Researcher: The target is a CheY-like protein from Paraphaeosphaeria, possibly a single domain of it: MAQPTIEASTQQQPRPNLRPKVGSTGIFVLIVEDNHINRIVCLKVLERQGHTVATVGNGQEALDFLCKTSGNRQPNLVFMDTSMPVMDGYEATRRIRRDAGMFDERMRTVPIIGLTANALRGVREQILEAGMDDYIAAPIRPRDLQVAVMRWISPKGP

The starting minibinder is: MKKVLKALKEIAKEQKKQIKQQQKYGVDFDDVKFDAKEIKRSARASGREELIEYVENGGSAYLKVKEKDGELTITAILTLTDKDGNEVTETVE

The predicted pose of the binder on its target:
Amino acid sequence: MAQPTIEASTQQQPRPNLRPKVGSTGIFVLIVEDNHINRIVCLKVLERQGHTVATVGNGQEALDFLCKTSGNRQPNLVFMDTSMPVMDGYEATRRIRRDAGMFDERMRTVPIIGLTANALRGVREQILEAGMDDYIAAPIRPRDLQVAVMRWISPKGP
Amino acid sequence: MKKVLKALKEIAKEQKKQIKQQQKYGVDFDDVKFDAKEIKRSARASGREELIEYVENGGSAYLKVKEKDGELTITAILTLTDKDGNEVTETVE
Repeated sequence: MAQPTIEASTQQQPRPNLRPKVGSTGIFVLIVEDNHINRIVCLKVLERQGHTVATVGNGQEALDFLCKTSGNRQPNLVFMDTSMPVMDGYEATRRIRRDAGMFDERMRTVPIIGLTANALRGVREQILEAGMDDYIAAPIRPRDLQVAVMRWISPKGP
Repeated sequence: MKKVLKALKEIAKEQKKQIKQQQKYGVDFDDVKFDAKEIKRSARASGREELIEYVENGGSAYLKVKEKDGELTITAILTLTDKDGNEVTETVE
């Protein structure tokens, strides 16, 4: 049964469940980010945690990447910068969510975490309206990436 | 050409500030490079037209990051051609 979704700042241990989440299991993460420093942060942090990571520099490159991986091993999680040249992350997300001819159901429902410059009023609404699942505000901290993976990834076998 | 060098130095300063912030979180940037492609992306993000044009015309530009004894150095390398056709390499910070 699904546990309550309330995340408390208290130290709770869901250890009684044998496999509530396999947080140390390596997954495939796509980073969509035009800032080189941010890409390196995401790459180094996630690879150090045992994940396979691919990086692209804008929304169009993200669509092209995801289209090529259709029918192969697809990303389990996408970190999507919201503001990028060529195609921003909101538009890229909308296309991923809505284009059934290009993306299968698994990709259209992949967890997408927005990377935003700040958490100003209205940002959460923009994130949700575009079809993203969550967001991380700059500066990107290693802990934020780790928490996002743990929160949004279900266990997946080889 | 002086504007191209100034633009690259400003980008290097911007990257240094970001890297210093991330070092506080324990992220290591030693031996990281920004090649011409990454320089162009940074220049586009900050509207530095002369640097964009320089790189698109095949100009050689890159940044190299070094961390030594807690010190962070970003070397900006730009190959310029002077009026006599000679190549001049500029290194900053």

Modeller: All structures here are computed, and each change in binding reflects how a structure prediction model rates that variant's interface, not a measurement.

Researcher: What does F29->S do, in the binder's loop after the first helix?

Modeller: It is expected to reduce affinity sharply. F29 rests against the target's I37, I40 and V41, a hydrophobic patch on a helix. Serine is small and polar, and probably leaves that patch poorly covered. The variant has no reliable docked position, so F29 stays.

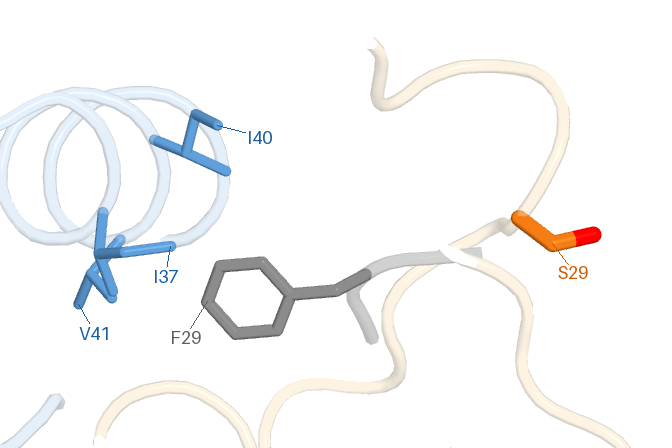
F29->S beside target I37, I40 and V41, with the old side chain gray, the new one orange and target residues blue. In every panel, a dashed line is a polar contact in that particular model; the description keeps to bonds found in a majority of the models.

Researcher: And K33->L, on the binder's first strand?

Modeller: Predicted affinity is essentially unchanged. Both residues hydrogen bond to the target's H36 through their backbone, which likely explains why the side chain matters little. The baseline keeps K33.

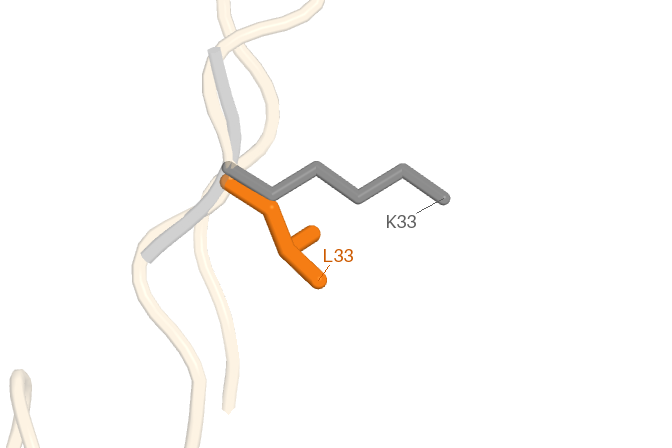
K33->L, with no target residue near enough to draw.

Researcher: What about Q15->I/E38->L, in the first and second helices?

Modeller: That is a large predicted loss, and neither edit is kept. Q15 only grazes the target's I37, while E38 lies against target H36 and forms a salt bridge with target R39. The variant cannot be placed with confidence. Leucine has no charge to pair with an arginine, which makes E38->L the likelier cause, but the two edits aren't separated.

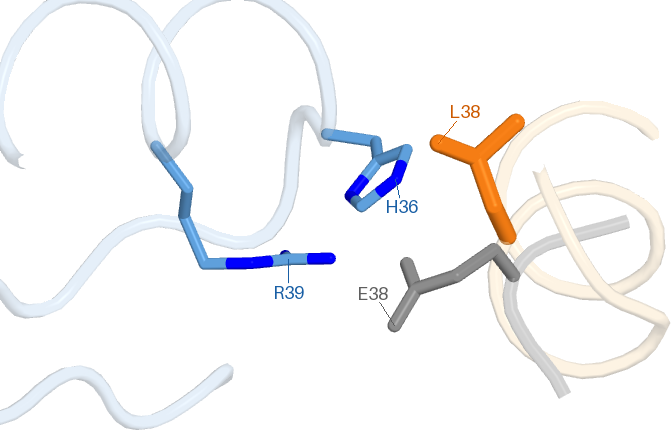
E38->L beside target H36 and R39.

Researcher: How does V32->I fare, on the first strand?

Modeller: Predicted affinity holds level. Valine and isoleucine are both branched and hydrophobic, and both sit against the target's I40. The extra carbon seems to fit without adding anything, so V32 remains.

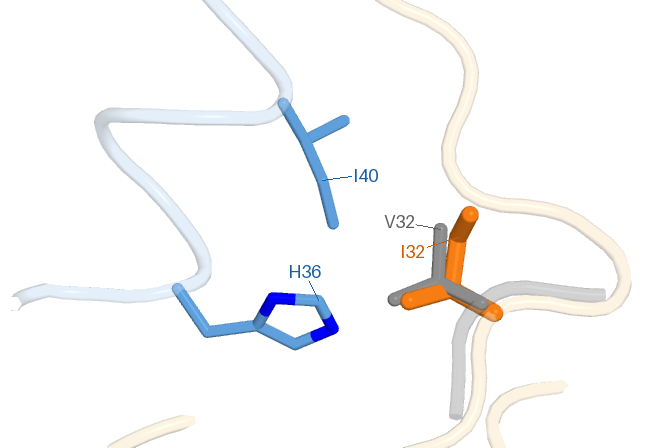
V32->I beside target H36 and I40.

Researcher: And F34->M, further along that strand?

Modeller: This edit is expected to enhance affinity, and it joins the baseline. F34 touches the target's H36 and I37, whereas methionine keeps only H36. Elsewhere, binder Y25 gains contact with target P139, binder V27 with target P142, and binder R41 with target D34. The backbone hydrogen bond from binder D28 to target K44 disappears. A flexible side chain in place of a rigid ring may let the binder settle better across the site.

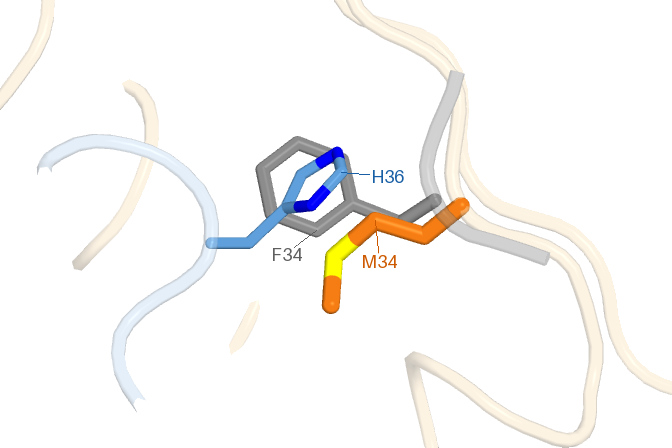
F34->M beside target H36.

Researcher: What happens with A61->L, on the second strand?

Modeller: Predicted affinity is lower, so A61 stays. Neither residue makes lasting contact with the target, and binder D28 even recovers its backbone hydrogen bond to target K44. The contacts don't explain the loss.

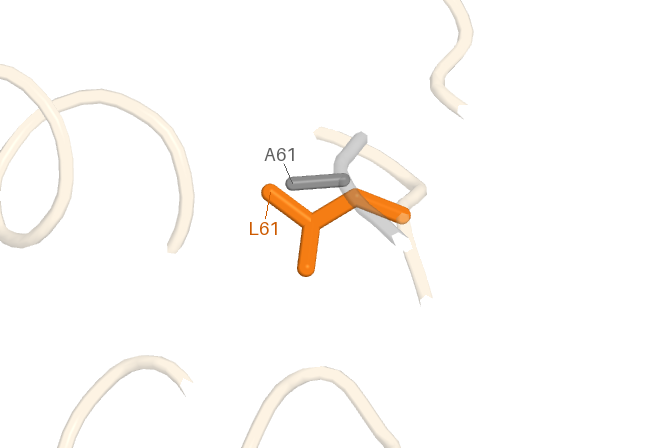
A61->L, with no target residue close by.

Researcher: And Q23->K/E71->K, in the first helix and third strand?

Modeller: The pair gives a predicted gain, and both lysines enter the baseline. Neither position touches the target consistently, before or after. The binder becomes more positively charged, which could act indirectly, but no contact accounts for the gain and neither edit can be credited alone.

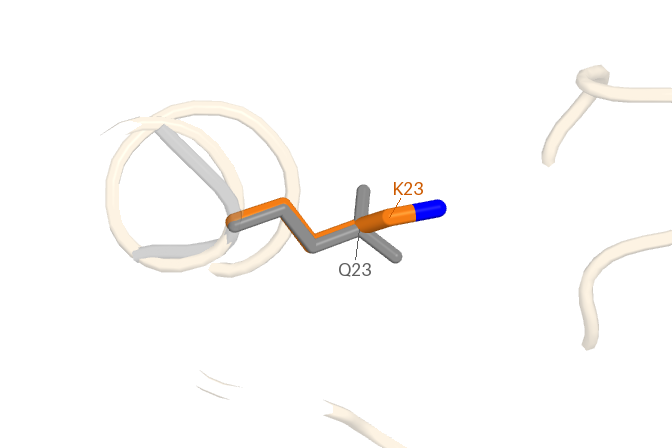
Q23->K, with no target residue within drawing range.

Researcher: What does the step with V32->T/E38->M show?

Modeller: Predicted affinity falls steeply, and the baseline stands. In it, V32 touches the target's I37 and I40, while E38 rests on target H36, hydrogen bonds to it and pairs with target R39. The variant has no trustworthy binding geometry. Threonine brings a hydroxyl to a hydrophobic patch and methionine cannot form the salt bridge, so either or both could be responsible.

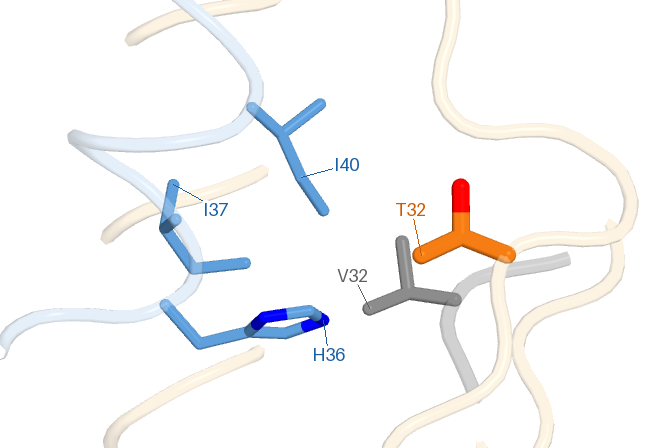
V32->T beside target H36, I37 and I40.

Researcher: How about K68->E, on the second strand?

Modeller: There is no real change in predicted affinity. Neither side chain holds a contact with the target, and reversing the charge here seems harmless. K68 is retained.

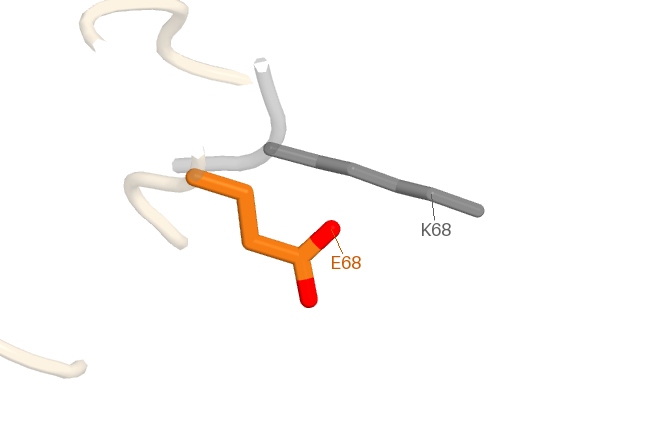
K68->E, with no target residue nearby.

Researcher: And V32->G?

Modeller: A large predicted loss follows, so valine stays. Glycine has no side chain to lay against the target's I37 and I40, and it tends to loosen a strand. No dependable complex emerges. Since isoleucine is tolerated, this position appears to need a branched hydrophobic residue, for the contact, the strand's shape or both.

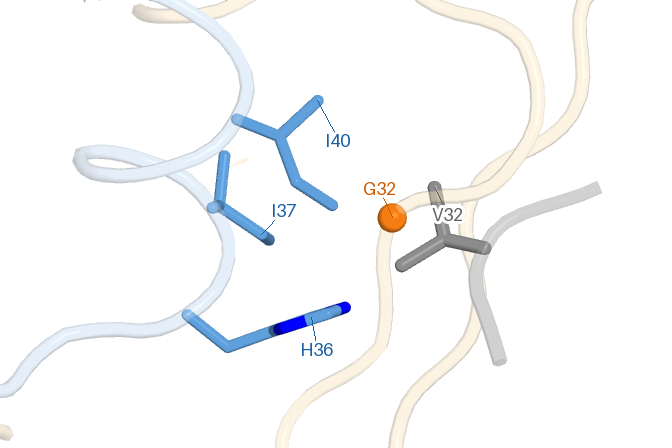
V32->G beside target H36, I37 and I40.

Researcher: What do V27->D/D28->E do in the loop?

Modeller: Together they are expected to reduce affinity greatly, and both are dropped. V27 nestles against the target's V41 and P142, and D28 only brushes target K44. The variant's placement is uncertain. A charged aspartate between two nonpolar residues looks more damaging than lengthening an acidic side chain, though this step can't tell them apart.

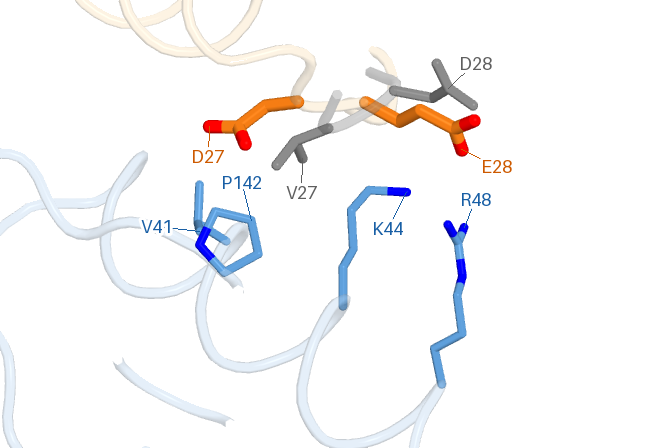
V27->D/D28->E beside target V41, K44, R48 and P142.

Researcher: And A43->L, in the second helix?

Modeller: Predicted affinity is higher, and L43 becomes part of the baseline. Neither alanine nor leucine has a persistent target contact, so the interface offers no direct explanation. Leucine might steady the helix that carries the binder's E38 and R41, but that is conjecture.

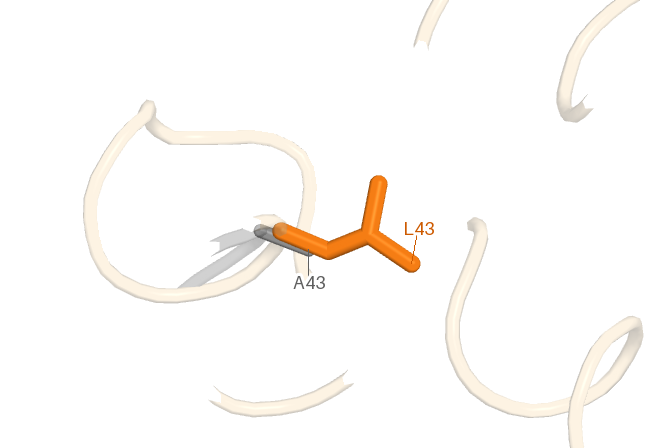
A43->L, with no target residue close enough to show.

Researcher: What about F29->Q?

Modeller: It brings a heavy predicted loss and is discarded. The ring's contacts with target I37, I40 and V41 give way to a complex that can't be modelled reliably. Glutamine is larger than serine yet fares similarly, which suggests that polarity is the trouble.

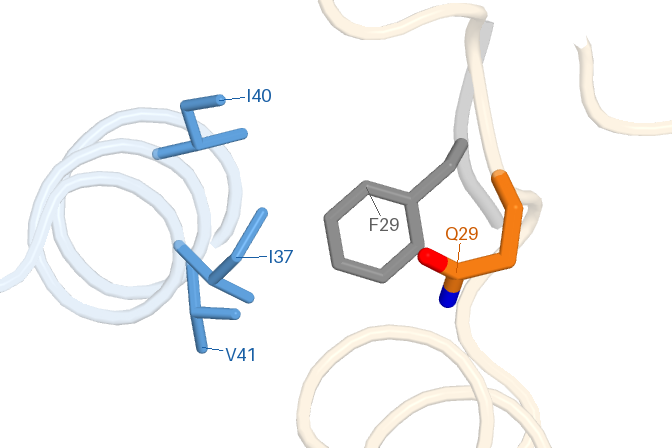
F29->Q beside target I37, I40 and V41.

Researcher: And Q22->Y/A45->R, in the first and second helices?

Modeller: Predicted affinity stays about the same, so the baseline is unchanged. Q22 touches the target's V41 and hydrogen bonds to the backbone of target I140. Tyrosine keeps both interactions, adds packing with target I37 and I140, and hydrogen bonds to target N38. A45 touches target D34; arginine adds a salt bridge to it and reaches target N35. Meanwhile, binder Y25 loses target P142. A richer set of contacts need not improve the prediction, and the two edits could also offset each other.

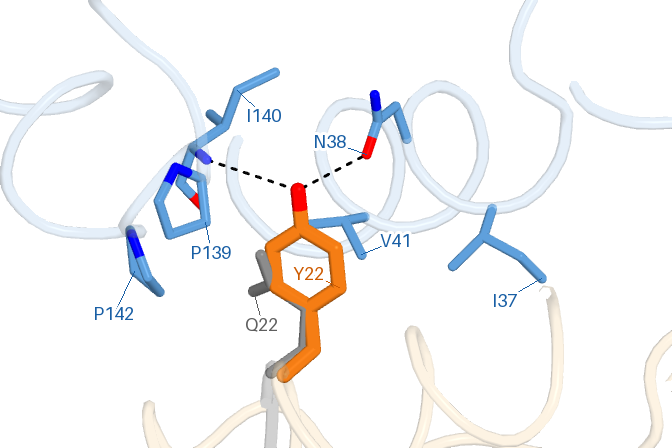
Q22->Y beside target I37, N38, V41, P139, I140 and P142.

Researcher: How does R41->Y do, in the second helix?

Modeller: It is expected to reduce affinity, so arginine remains. Binder R41 forms a salt bridge with the target's E61, although it also sits near the like charge of target R39. Tyrosine removes that repulsion, lies against target G57 and E61, and hydrogen bonds to the glutamate. The charge pair is apparently worth more than these replacements.

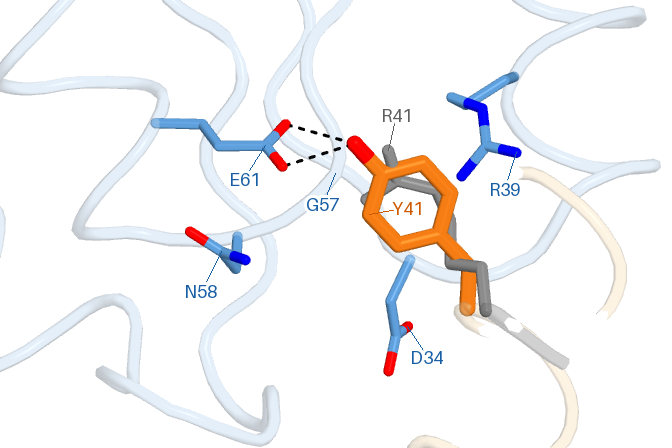
R41->Y beside target D34, R39, G57, N58 and E61.

Researcher: And Q18->I/I19->L, in the first helix?

Modeller: Predicted affinity is far lower, and neither is adopted. Q18 hydrogen bonds to the target's N35 and N38 while touching target I37. Isoleucine lies against that isoleucine and N38, but cannot make those bonds. Binder residue 19 touches target I37 either way.

Other contacts shift too. Binder V27 loses target P142 and binder F29 loses target I37, while binder Q15 gains a hydrogen bond to the backbone of target I37 and binder A45 reaches target P85. Losing the glutamine's bonds is a plausible cause, but I19->L may contribute.

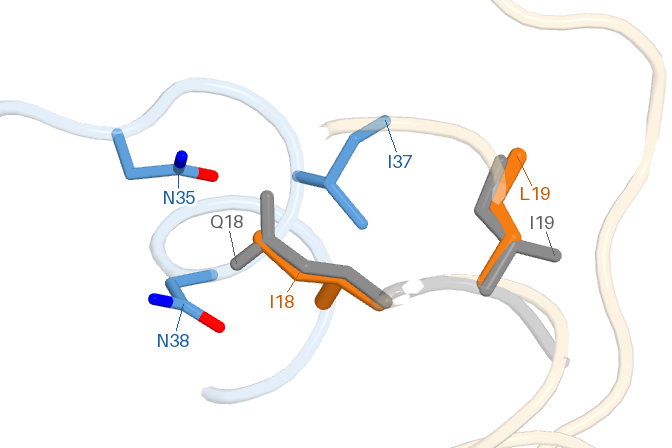
Q18->I/I19->L beside target N35, I37 and N38.

Researcher: What does Y54->E do, in the third helix?

Modeller: It leaves predicted affinity roughly where it is. Neither residue engages the target steadily, which fits the indifference to such a big chemical change. The baseline keeps Y54.

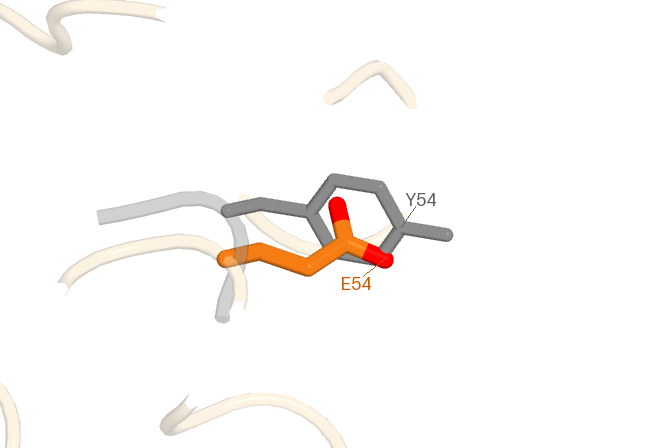
Y54->E, with no target residue in range.

Researcher: And F29->V?

Modeller: Predicted affinity is about equal, and F29 stays. Where the ring covers target I37, I40 and V41, valine only skims the latter two. However, binder V27 gains contact with target V45, and binder D28 regains its backbone hydrogen bond to target K44. Set against serine and glutamine, this suggests that hydrophobic character matters more than a ring, perhaps because the loop can adjust around a smaller nonpolar residue.

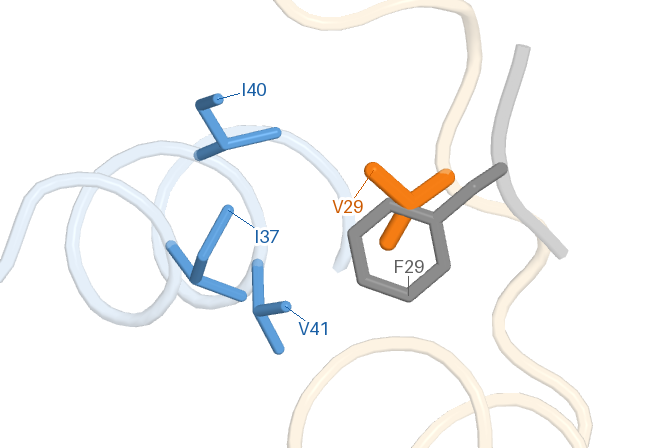
F29->V beside target I37, I40 and V41.

Researcher: Which design comes out best overall?

Modeller: The one carrying Q23->K/F34->M/A43->L/E71->K. Its predicted affinity is far higher than that of the starting design, and its interface is modelled with confidence. Its sequence is: MKKVLKALKEIAKEQKKQIKQQKKYGVDFDDVKMDAKEIKRSLRASGREELIEYVENGGSAYLKVKEKDGKLTITAILTLTDKDGNEVTETVE

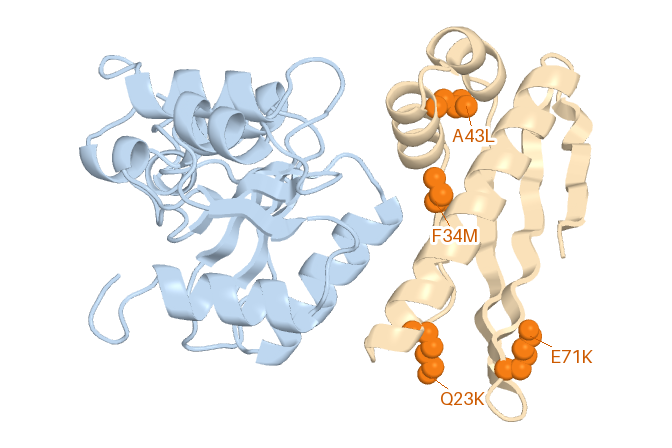
The final complex, with the target pale blue, the binder pale orange and the side chains that differ from the start as orange spheres.

Researcher: What does this target want from a binder?

Modeller: The predictions favor nonpolar cover for the target's I37, I40 and V41, supplied largely by binder I19, F29 and V32. Position 29 accepts phenylalanine or valine, and position 32 valine or isoleucine. Binder Y25 and V27 extend that cover to target P142. Beside target H36, methionine is preferred to phenylalanine at binder position 34.

Around this patch, they favor matching polar partners. Binder R41 pairs with target E61, and binder Q22 bonds to the backbone of target I140. Binder Q18 serves target N35 and N38, and binder E38 serves target H36 and R39, though the evidence for these two comes from paired edits.

They disfavor serine or glutamine at binder position 29, glycine at 32, tyrosine at 41 and leucine at 61. Less certainly, they argue against a charge at 27 and hydrophobic replacements at 18 or 38. Positions away from the target can matter too, as L43 and the K23/K71 pair show, while added contacts alone don't assure a predicted gain.